Designing an antibody Fv against a helix-turn-helix protein

The target is a helix-turn-helix protein from Paraburkholderia megapolitana, possibly a single domain of it: MSYQELISKALKGRSVNSVAKILGIPQPSLDRYVKGTQIPNYDVAFRMAEEAGVPPGEAFKMLADEAKRRKEEGQKPSFSRCSK

The starting Fv, with VH and VL each numbered sequentially, is: VH: DVQLQESGPSLVKPSQTLSLTCSVTGDSITSDVWSWIRKFPGNRLEYMGFVINSDNARYNPSLKSRISITRDTSKNQYYLDLNSVTTEDTATYYCANYDGAYWGQGTLVTVSA VL: DIVLTQSPATLSVTPGNSVSLSCRASQSVRKFLHWYQQKSHESPRLLIKYASQSVSGIPSRFSGSGSGTDFTLSINSVETEDFGMYFCQQVLSPLSTFGGGTKLEIK

A model of the two together, with the target as the first chain:
């Protein structure tokens, strides 16, 4: 399961605003996670996993893998645009 | 070079609260999920619970009414409190990160009158 | 509760021989299983993560296989430093569980 699949499962087709309230995070923060311009921390990732019905260990592994992938790309200093 | 170190009493009387500290060096405790695990005499390991932040911890159901795991980011420490101990709580207590890459050396806690 | 059953409880082996240690889960844990070594007076040492992934600094003679409910830790050409306890841990559920362990001892 990929980072984008985790995000999709957490949203369940609902608005970013409504899911941000459920997760207890600011809407702009969740918007950045959905766009992929920022990776959530472990606390947010755990809350997303619970909302998505995904085992937390799977979500933590996906987050670590995505962070590693971005670090390898981020040696070329730029923000990721949501074209990936 | 992440290192974990348990500290606290080695002897606790029945009915008291067992309180342990894990000191983390080489990384911020905000960068991982942190656990307490204990090993009983006879080599049985029990996962006690984990903490992500003050509002987000999960505990083994067998301990749920007696256990609290908290953290203090300013000290880079996290804590175990186990209430109402009995001799069955005698064990070596370990702090570790969630995926098991880093462990403290362990501290033996004996519960005895 | 996900119960992990390790077998055998004790395994006697002559150094240089290869062994396999078994961990069986009461329900599928997919690939979310870790293997640890613990020697006397030491902390557990992560050997294999996620059923089969290598861990930096672990000798290549250690390997893991399996998925679902049946998992194997293989040690090729056991060395004297390998004797001790071996534990499996499932990390699929929010609260993980450990197997009862296998003692690897010199024959």
């Amino acid at each position: 399961m990929s980072y984008q699949e985790l995000i999709s499962k957490a949203l369940k087709g609902r608005s970013v605003n409504s899911v941000a309230k459920i997760l207890g995070i600011p809407q702009p923060s969740l918007d950045r996670y959905v766009k992929g311009t920022q990776i959530p921390n472990y606390d947010v990732a755990f809350r997303m996993a619970e909302e998505a019905g995904v085992p937390p260990g799977e979500a933590f592994k996906m987050l670590a893998d995505e962070a590693k992938r971005r670090k390898e790309e981020g040696q070329k200093p730029s923000f990721s645009r949501c074209s990936k | 070079d992440v290192q974990l170190q348990e500290s606290g009493p080695s002897l606790v009387k029945p009915s008291q609260t067992l309180s342990l500290t894990c000191s983390v060096t080489g990384d911020s405790i905000t960068s991982d999920v942190w656990s307490w695990i204990r090993k009983f005499p006879g080599n049985r390991l029990e996962y006690m619970g984990f903490v992500i932040n003050s509002d987000n911890a999960r505990y083994n159901p067998s301990l749920k009414s007696r256990i609290s795991i908290t953290r203090d980011t300013s000290k880079n420490q996290y804590y175990l409190d186990l209430n109402s101990v009995t001799t069955e709580d005698t064990a070596t207590y370990y702090c570790a990160n969630y995926d098991g890459a880093y462990w403290g050396q362990g501290t033996l806690v004996t519960v005895s009158a | 509760d996900i119960v992990l059953t390790q077998s055998p409880a004790t395994l006697s082996v002559t150094p240089g021989n290869s062994v396999s240690l078994s961990c069986r889960a009461s329900q599928s844990v997919r690939k979310f299983l870790h293997w640890y070594q613990q020697k006397s007076h030491e902390s557990p040492r992560l050997l294999i993560k996620y059923a089969s992934q290598s861990v930096s600094g672990i000798p290549s003679r250690f390997s893991g296989s399996g998925s679902g409910t049946d998992f194997t830790l293989s040690i090729n050409s056991v060395e004297t430093e390998d004797f001790g306890m071996y534990f499996c841990q499932q990390v699929l559920s929010p609260l993980s569980t450990f197997g009862g362990g296998t003692k690897l001892e010199i024959k």

All structures and effects here come from computational prediction, with nothing measured in a lab.

Round 1. VH V33, in CDR-H1, rests against target Y42 and F60. VH R58, in CDR-H2, lies on target F46 and forms a salt bridge with E50. What does VH V33I + R58Q do? Result: computed binding goes down, and the variant has no reliable pose. Glutamine cannot keep the salt bridge and isoleucine may crowd the aromatic rings, but either change could be responsible.

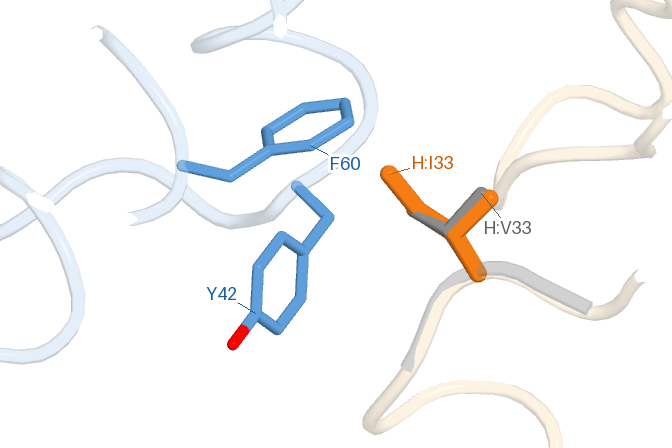
VH V33I near target Y42 and F60, overlaid on the parent pose, with the old side chain gray, the new one orange and target residues blue. Throughout, dashed lines are the polar contacts of just the one model drawn; some don't hold up in repeat predictions, and the text doesn't count them.

Round 2. The parent sequence still has VH V33 against target Y42 and F60. How does VH V33R fare? Result: it ranks lower, with no dependable placement on the target. A long, charged side chain probably fits poorly where a compact hydrophobic one meets aromatic rings.

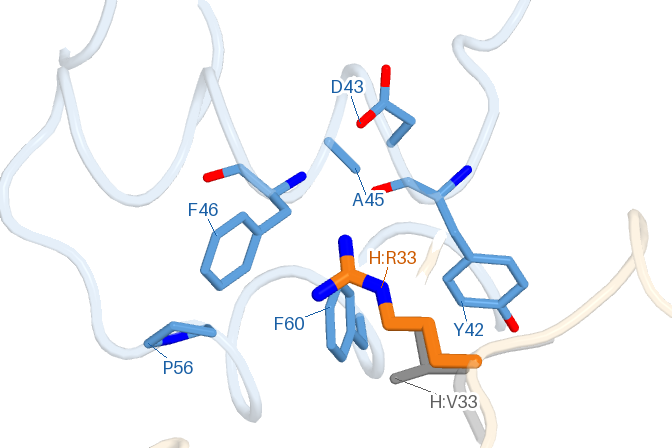
VH V33R overlaid on the parent pose, with target residues including Y42, F46 and F60.

Round 3. VL L92, in CDR-L3, leans on target P55, a loop residue. What follows from VL L92F? Result: the change is predicted to diminish binding, and the pose becomes uncertain. Aromatic rings often pair well with proline, so the difficulty may be the shape of this space and a rigid ring's fit within it.

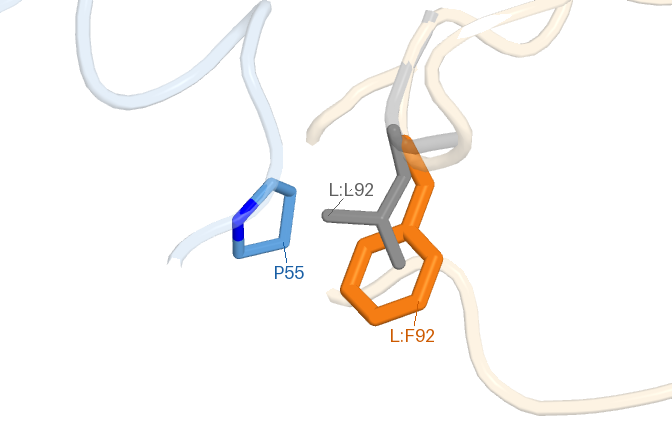
VL L92F beside target P55, overlaid on the parent pose.

Round 4. VH I52, in CDR-H2, sits against target Y42, D43 and F46, while VL Q53, in CDR-L2, only grazes target K61. What is the effect of VH I52D + VL Q53H? Result: the pair is predicted to be damaging and yields no trustworthy pose. Aspartate would replace hydrophobic packing with a negative charge near target D43. That is a plausible cause, though the VL change is not tested separately.

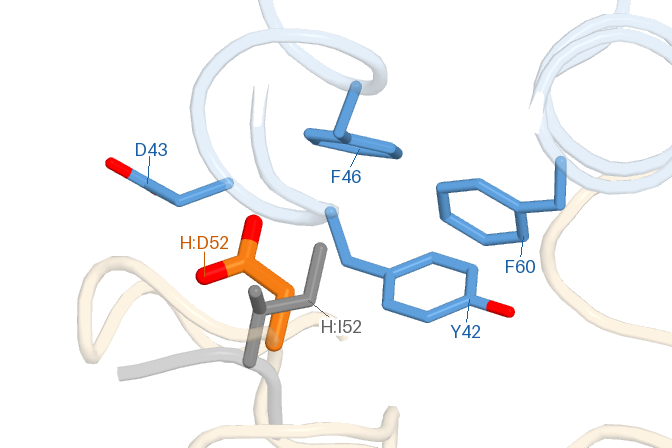
VH I52D overlaid on the parent pose, with target Y42, D43, F46 and F60.

Round 5. VH N56, in CDR-H2, hydrogen-bonds to target D43 and touches F46, and VH V33 meets target Y42 and F60. Where does VH V33A + N56I rank? Result: lower than the parent sequence, without a settled pose. Alanine offers the rings less surface, and isoleucine's side chain cannot hydrogen-bond, so either loss could matter.

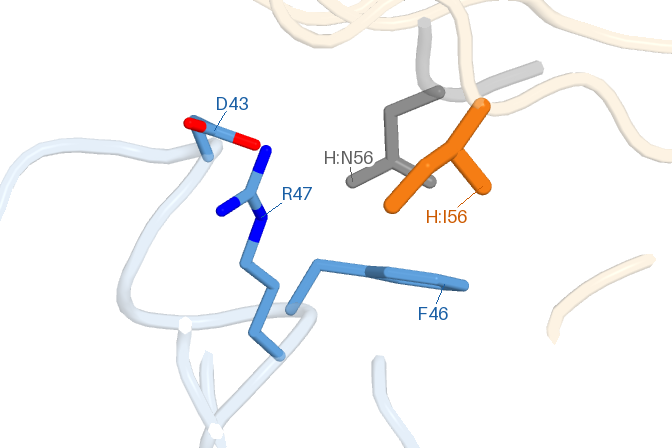
VH N56I with target D43, F46 and R47.

Round 6. VH I52 contacts target Y42, D43 and F46. What happens with VH I52Q alone? Result: computed binding goes down, and the complex cannot be modelled with confidence. Glutamine is neutral, so charge repulsion cannot be the whole story at this position. The site seems to prefer a hydrophobic side chain of isoleucine's shape.

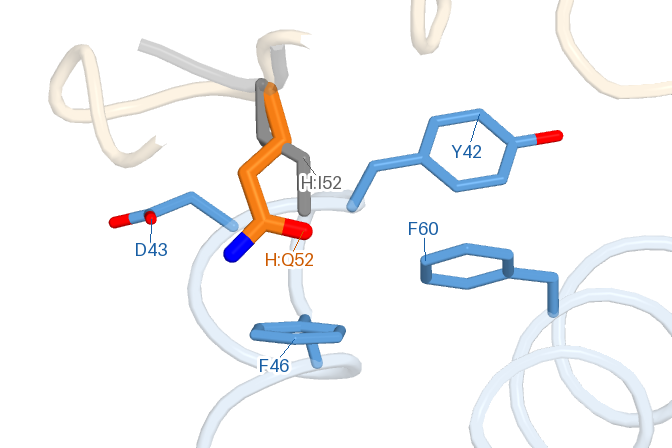
VH I52Q overlaid on the parent pose, with target Y42, D43, F46 and F60.

Round 7. VH Y98, in CDR-H3, presses against target F60. How does VH Y98T compare? Result: this change is predicted to diminish binding, and no clear pose emerges. Threonine retains a hydroxyl but lacks the ring, which probably supplies the reach and surface needed to meet F60.

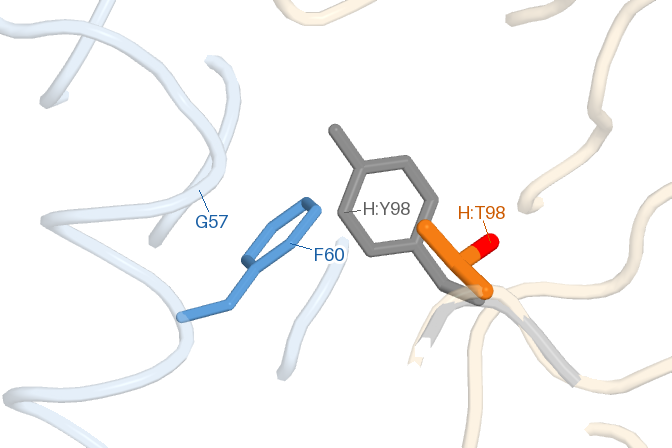
VH Y98T overlaid on the parent pose, with target G57 and F60.

Round 8. VH D99, also in CDR-H3, makes no consistent contact with the target. What does VH D99F do? Result: it is predicted to boost binding, and the variant becomes the parent sequence. The new ring meets target F60 and K61, and the pose shifts. VH Y98 gains contact with target G57, and VL F32 with target P55. Meanwhile, VL R30 loses its salt bridge to target E58, and VL K49 approaches the like-charged target K61. The gain could come from adding the ring or from removing a charge beside a hydrophobic surface.

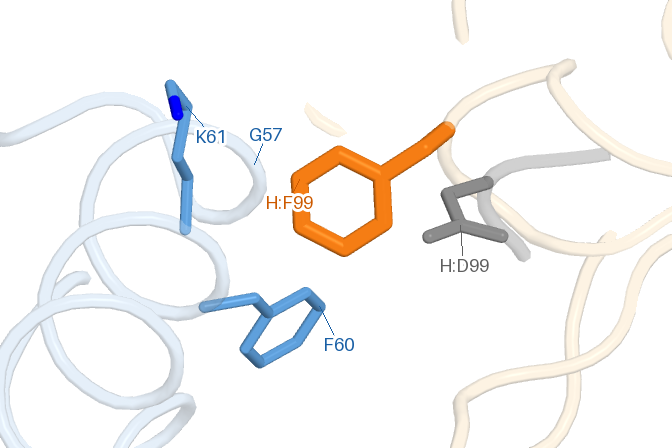
VH D99F with target G57, F60 and K61.

Round 9. In the parent sequence, VH I52 now touches target F60 as well as Y42, D43 and F46. What comes of VH I52W? Result: the variant ranks lower and has no reliable pose. Tryptophan is hydrophobic but probably too bulky. Taken with the aspartate and glutamine variants, this suggests that both size and chemistry matter here.

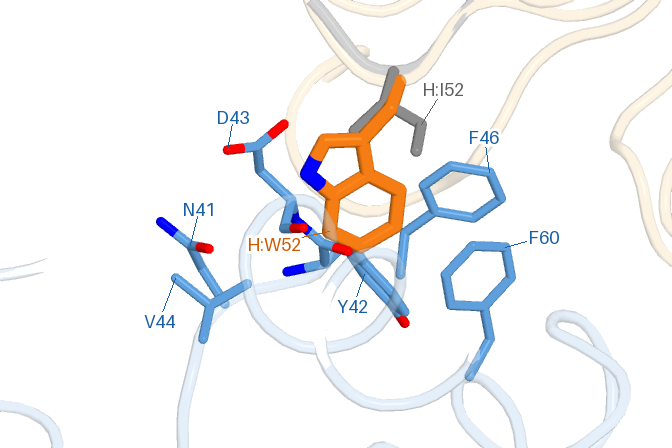
VH I52W overlaid on the parent pose, with target residues including Y42, D43, F46 and F60.

Round 10. VH F99 lies against target F60 and K61. What is the effect of VH F99A? Result: the change is predicted to be tolerated, ranking about level with the parent sequence, which is kept. Alanine makes no steady target contact, and VL K49 is no longer close to target K61. Since the ring can go at little cost, the gain in round 8 may owe more to removing aspartate, although relief of the lysine pairing could also offset lost packing.

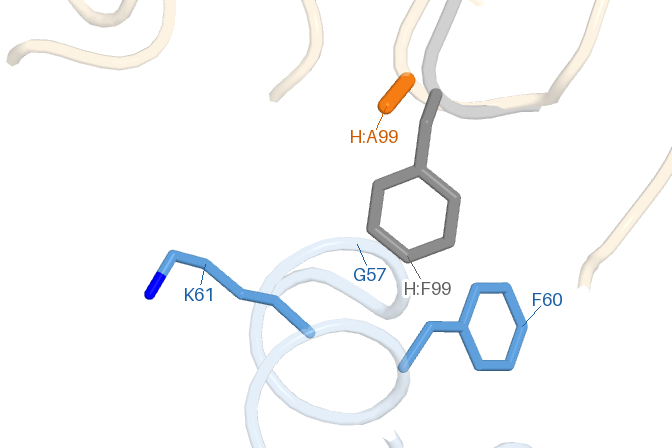
VH F99A with target G57, F60 and K61.

Round 11. VH F50, in CDR-H2, meets target F46, and VL F32, in CDR-L1, covers target P55 and E58. How does VH F50G + VL F32S fare? Result: computed binding goes down sharply, leaving no credible pose. Each chain loses an aromatic contact surface, and glycine may also loosen the VH backbone. The cost cannot be divided between the changes.

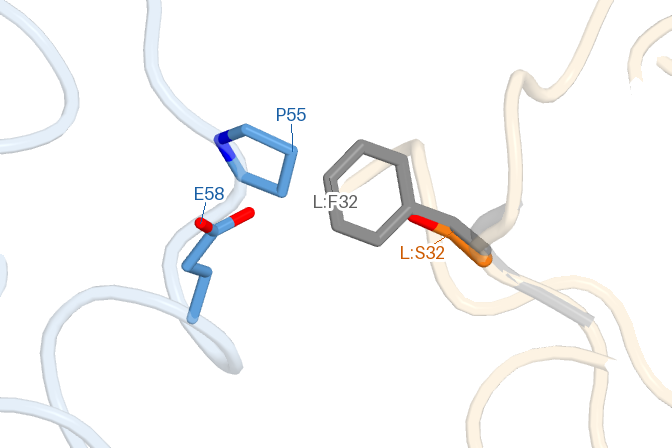
VL F32S overlaid on the parent pose, with target P55 and E58.

Round 12. VH D32, in CDR-H1, just brushes target Y42, while VL F32 rests on target P55 and E58. Where does VH D32G + VL F32R rank? Result: far lower, and its placement is uncertain. Arginine could in principle pair with E58, but no such benefit is apparent. Losing the VL ring is a likely cause, though the VH glycine may contribute.

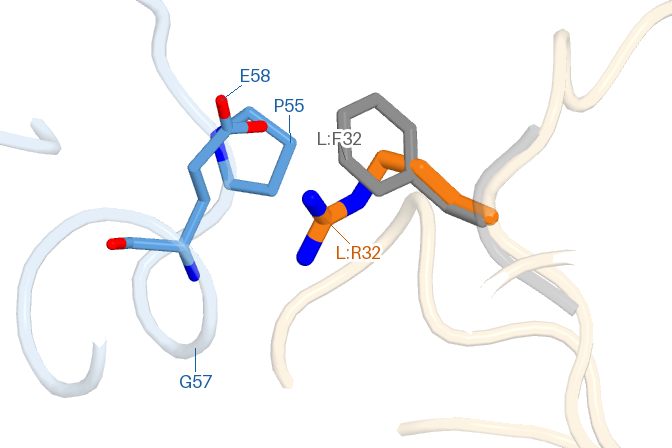
VL F32R overlaid on the parent pose, with target P55, G57 and E58.

Round 13. VL F32 still contacts target P55 and E58. What does VL F32K do by itself? Result: it is predicted to be severely damaging, again with no dependable pose. A change at this position alone is therefore enough for a large drop. In line with the serine and arginine variants, the site appears to need a broad nonpolar face more than a positive partner for E58.

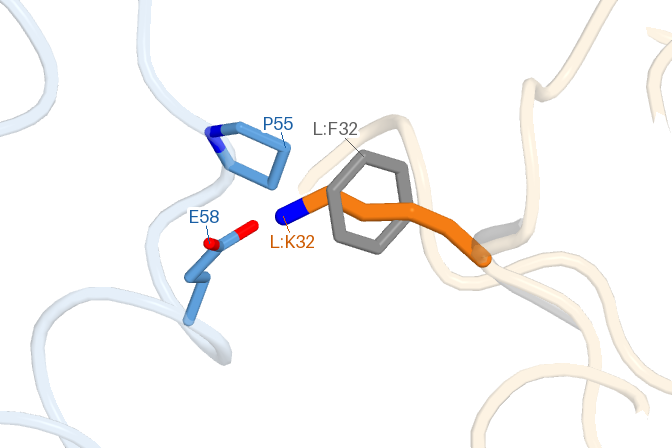
VL F32K overlaid on the parent pose, with target P55 and E58.

Round 14. In CDR-L3, VL V91 lightly touches target P55, and VL P94 sits against target P56. What follows from VL V91D + P94S? Result: computed binding goes up substantially, and this becomes the parent sequence. The new residues make little contact themselves, with VL D91 grazing target G57 and VL S94 grazing target P56.

The pose shifts, however. VH F50 gains target F60, VH F99 trades target K61 for Y42, and VL R30 recovers its salt bridge with target E58. VL F32 leaves target P55, and VL K49 moves away from target K61. A reshaped CDR-L3 may let the whole Fv seat better, but neither change can be credited alone.

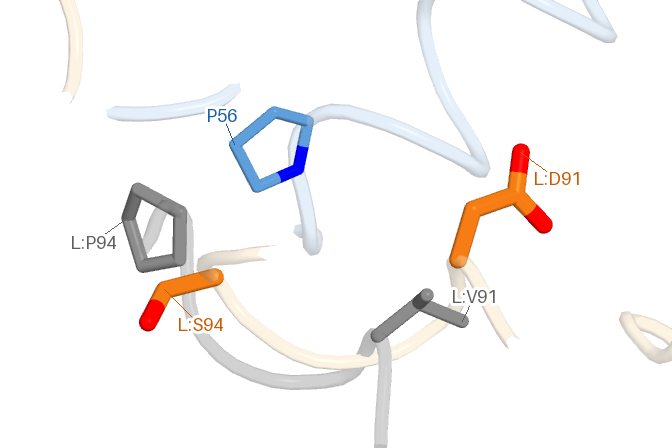
VL V91D + P94S with target P56.

Round 15. VH N53, in CDR-H2, hydrogen-bonded to target D43 in the starting design but now only skims it. VH Y98 lies against target F60. How does VH N53G + Y98F compare? Result: the pair is predicted to be advantageous and is carried forward. VH G53 stays marginal to D43, and VH F98 keeps the F60 contact. Elsewhere, VH N56 gains packing against target D43, and VL L92 forms a backbone-to-backbone hydrogen bond with target G57. The tyrosine hydroxyl seems dispensable, and glycine may help CDR-H2 settle, but their separate effects are unknown.

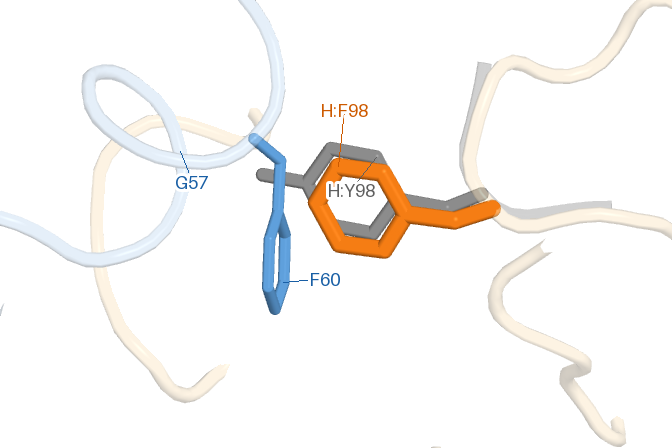
VH Y98F with target G57 and F60.

Round 16. VH D32 remains in faint contact with target Y42. What happens with VH D32N? Result: computed binding is essentially unchanged, so the parent sequence stays. Asparagine touches Y42 just as lightly, suggesting that the charge matters little at this edge of the interface.

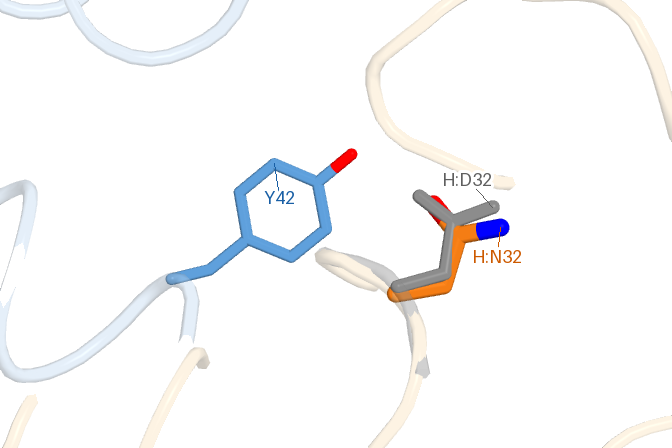
VH D32N with target Y42.

The best design overall comes from round 15 and carries VH N53G + Y98F + D99F and VL V91D + P94S. It ranks far higher than the start, with moderate confidence in its predicted interface.

Its sequence is: VH: DVQLQESGPSLVKPSQTLSLTCSVTGDSITSDVWSWIRKFPGNRLEYMGFVIGSDNARYNPSLKSRISITRDTSKNQYYLDLNSVTTEDTATYYCANFFGAYWGQGTLVTVSA VL: DIVLTQSPATLSVTPGNSVSLSCRASQSVRKFLHWYQQKSHESPRLLIKYASQSVSGIPSRFSGSGSGTDFTLSINSVETEDFGMYFCQQDLSSLSTFGGGTKLEIK

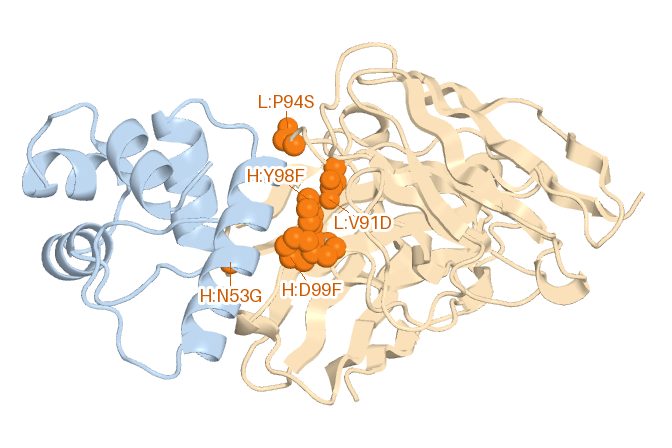
The whole final complex, with the target pale blue, the binder pale orange and side chains that differ from the start as orange spheres.

For this target, the predictions favor hydrophobic cover over the helical residues Y42, F46 and F60. That means compact side chains at VH V33 and I52 and aromatic rings at VH F50 and F98, though F50 is only tested in a pair. VH F99 reaches target Y42, F60 and A64, but alanine does about as well in an earlier pose, so avoiding aspartate may matter most there.

On the VL side, the predictions favor the ring of F32, which ends up against target G57, E58 and K61, and leucine at position 92, beside target P55. VL Y50, never varied, also rests on K61. VL D91 and S94 are favored together, apparently through their effect on the pose. The modelled polar partners are VH N56 for target D43, VH R58 for target E50 and VL R30 for target E58, though none is tested alone.

The predictions argue against arginine at VH 33, polar or oversized residues at VH 52, phenylalanine at VL 92, and giving up the ring at VH 98 or, above all, VL 32.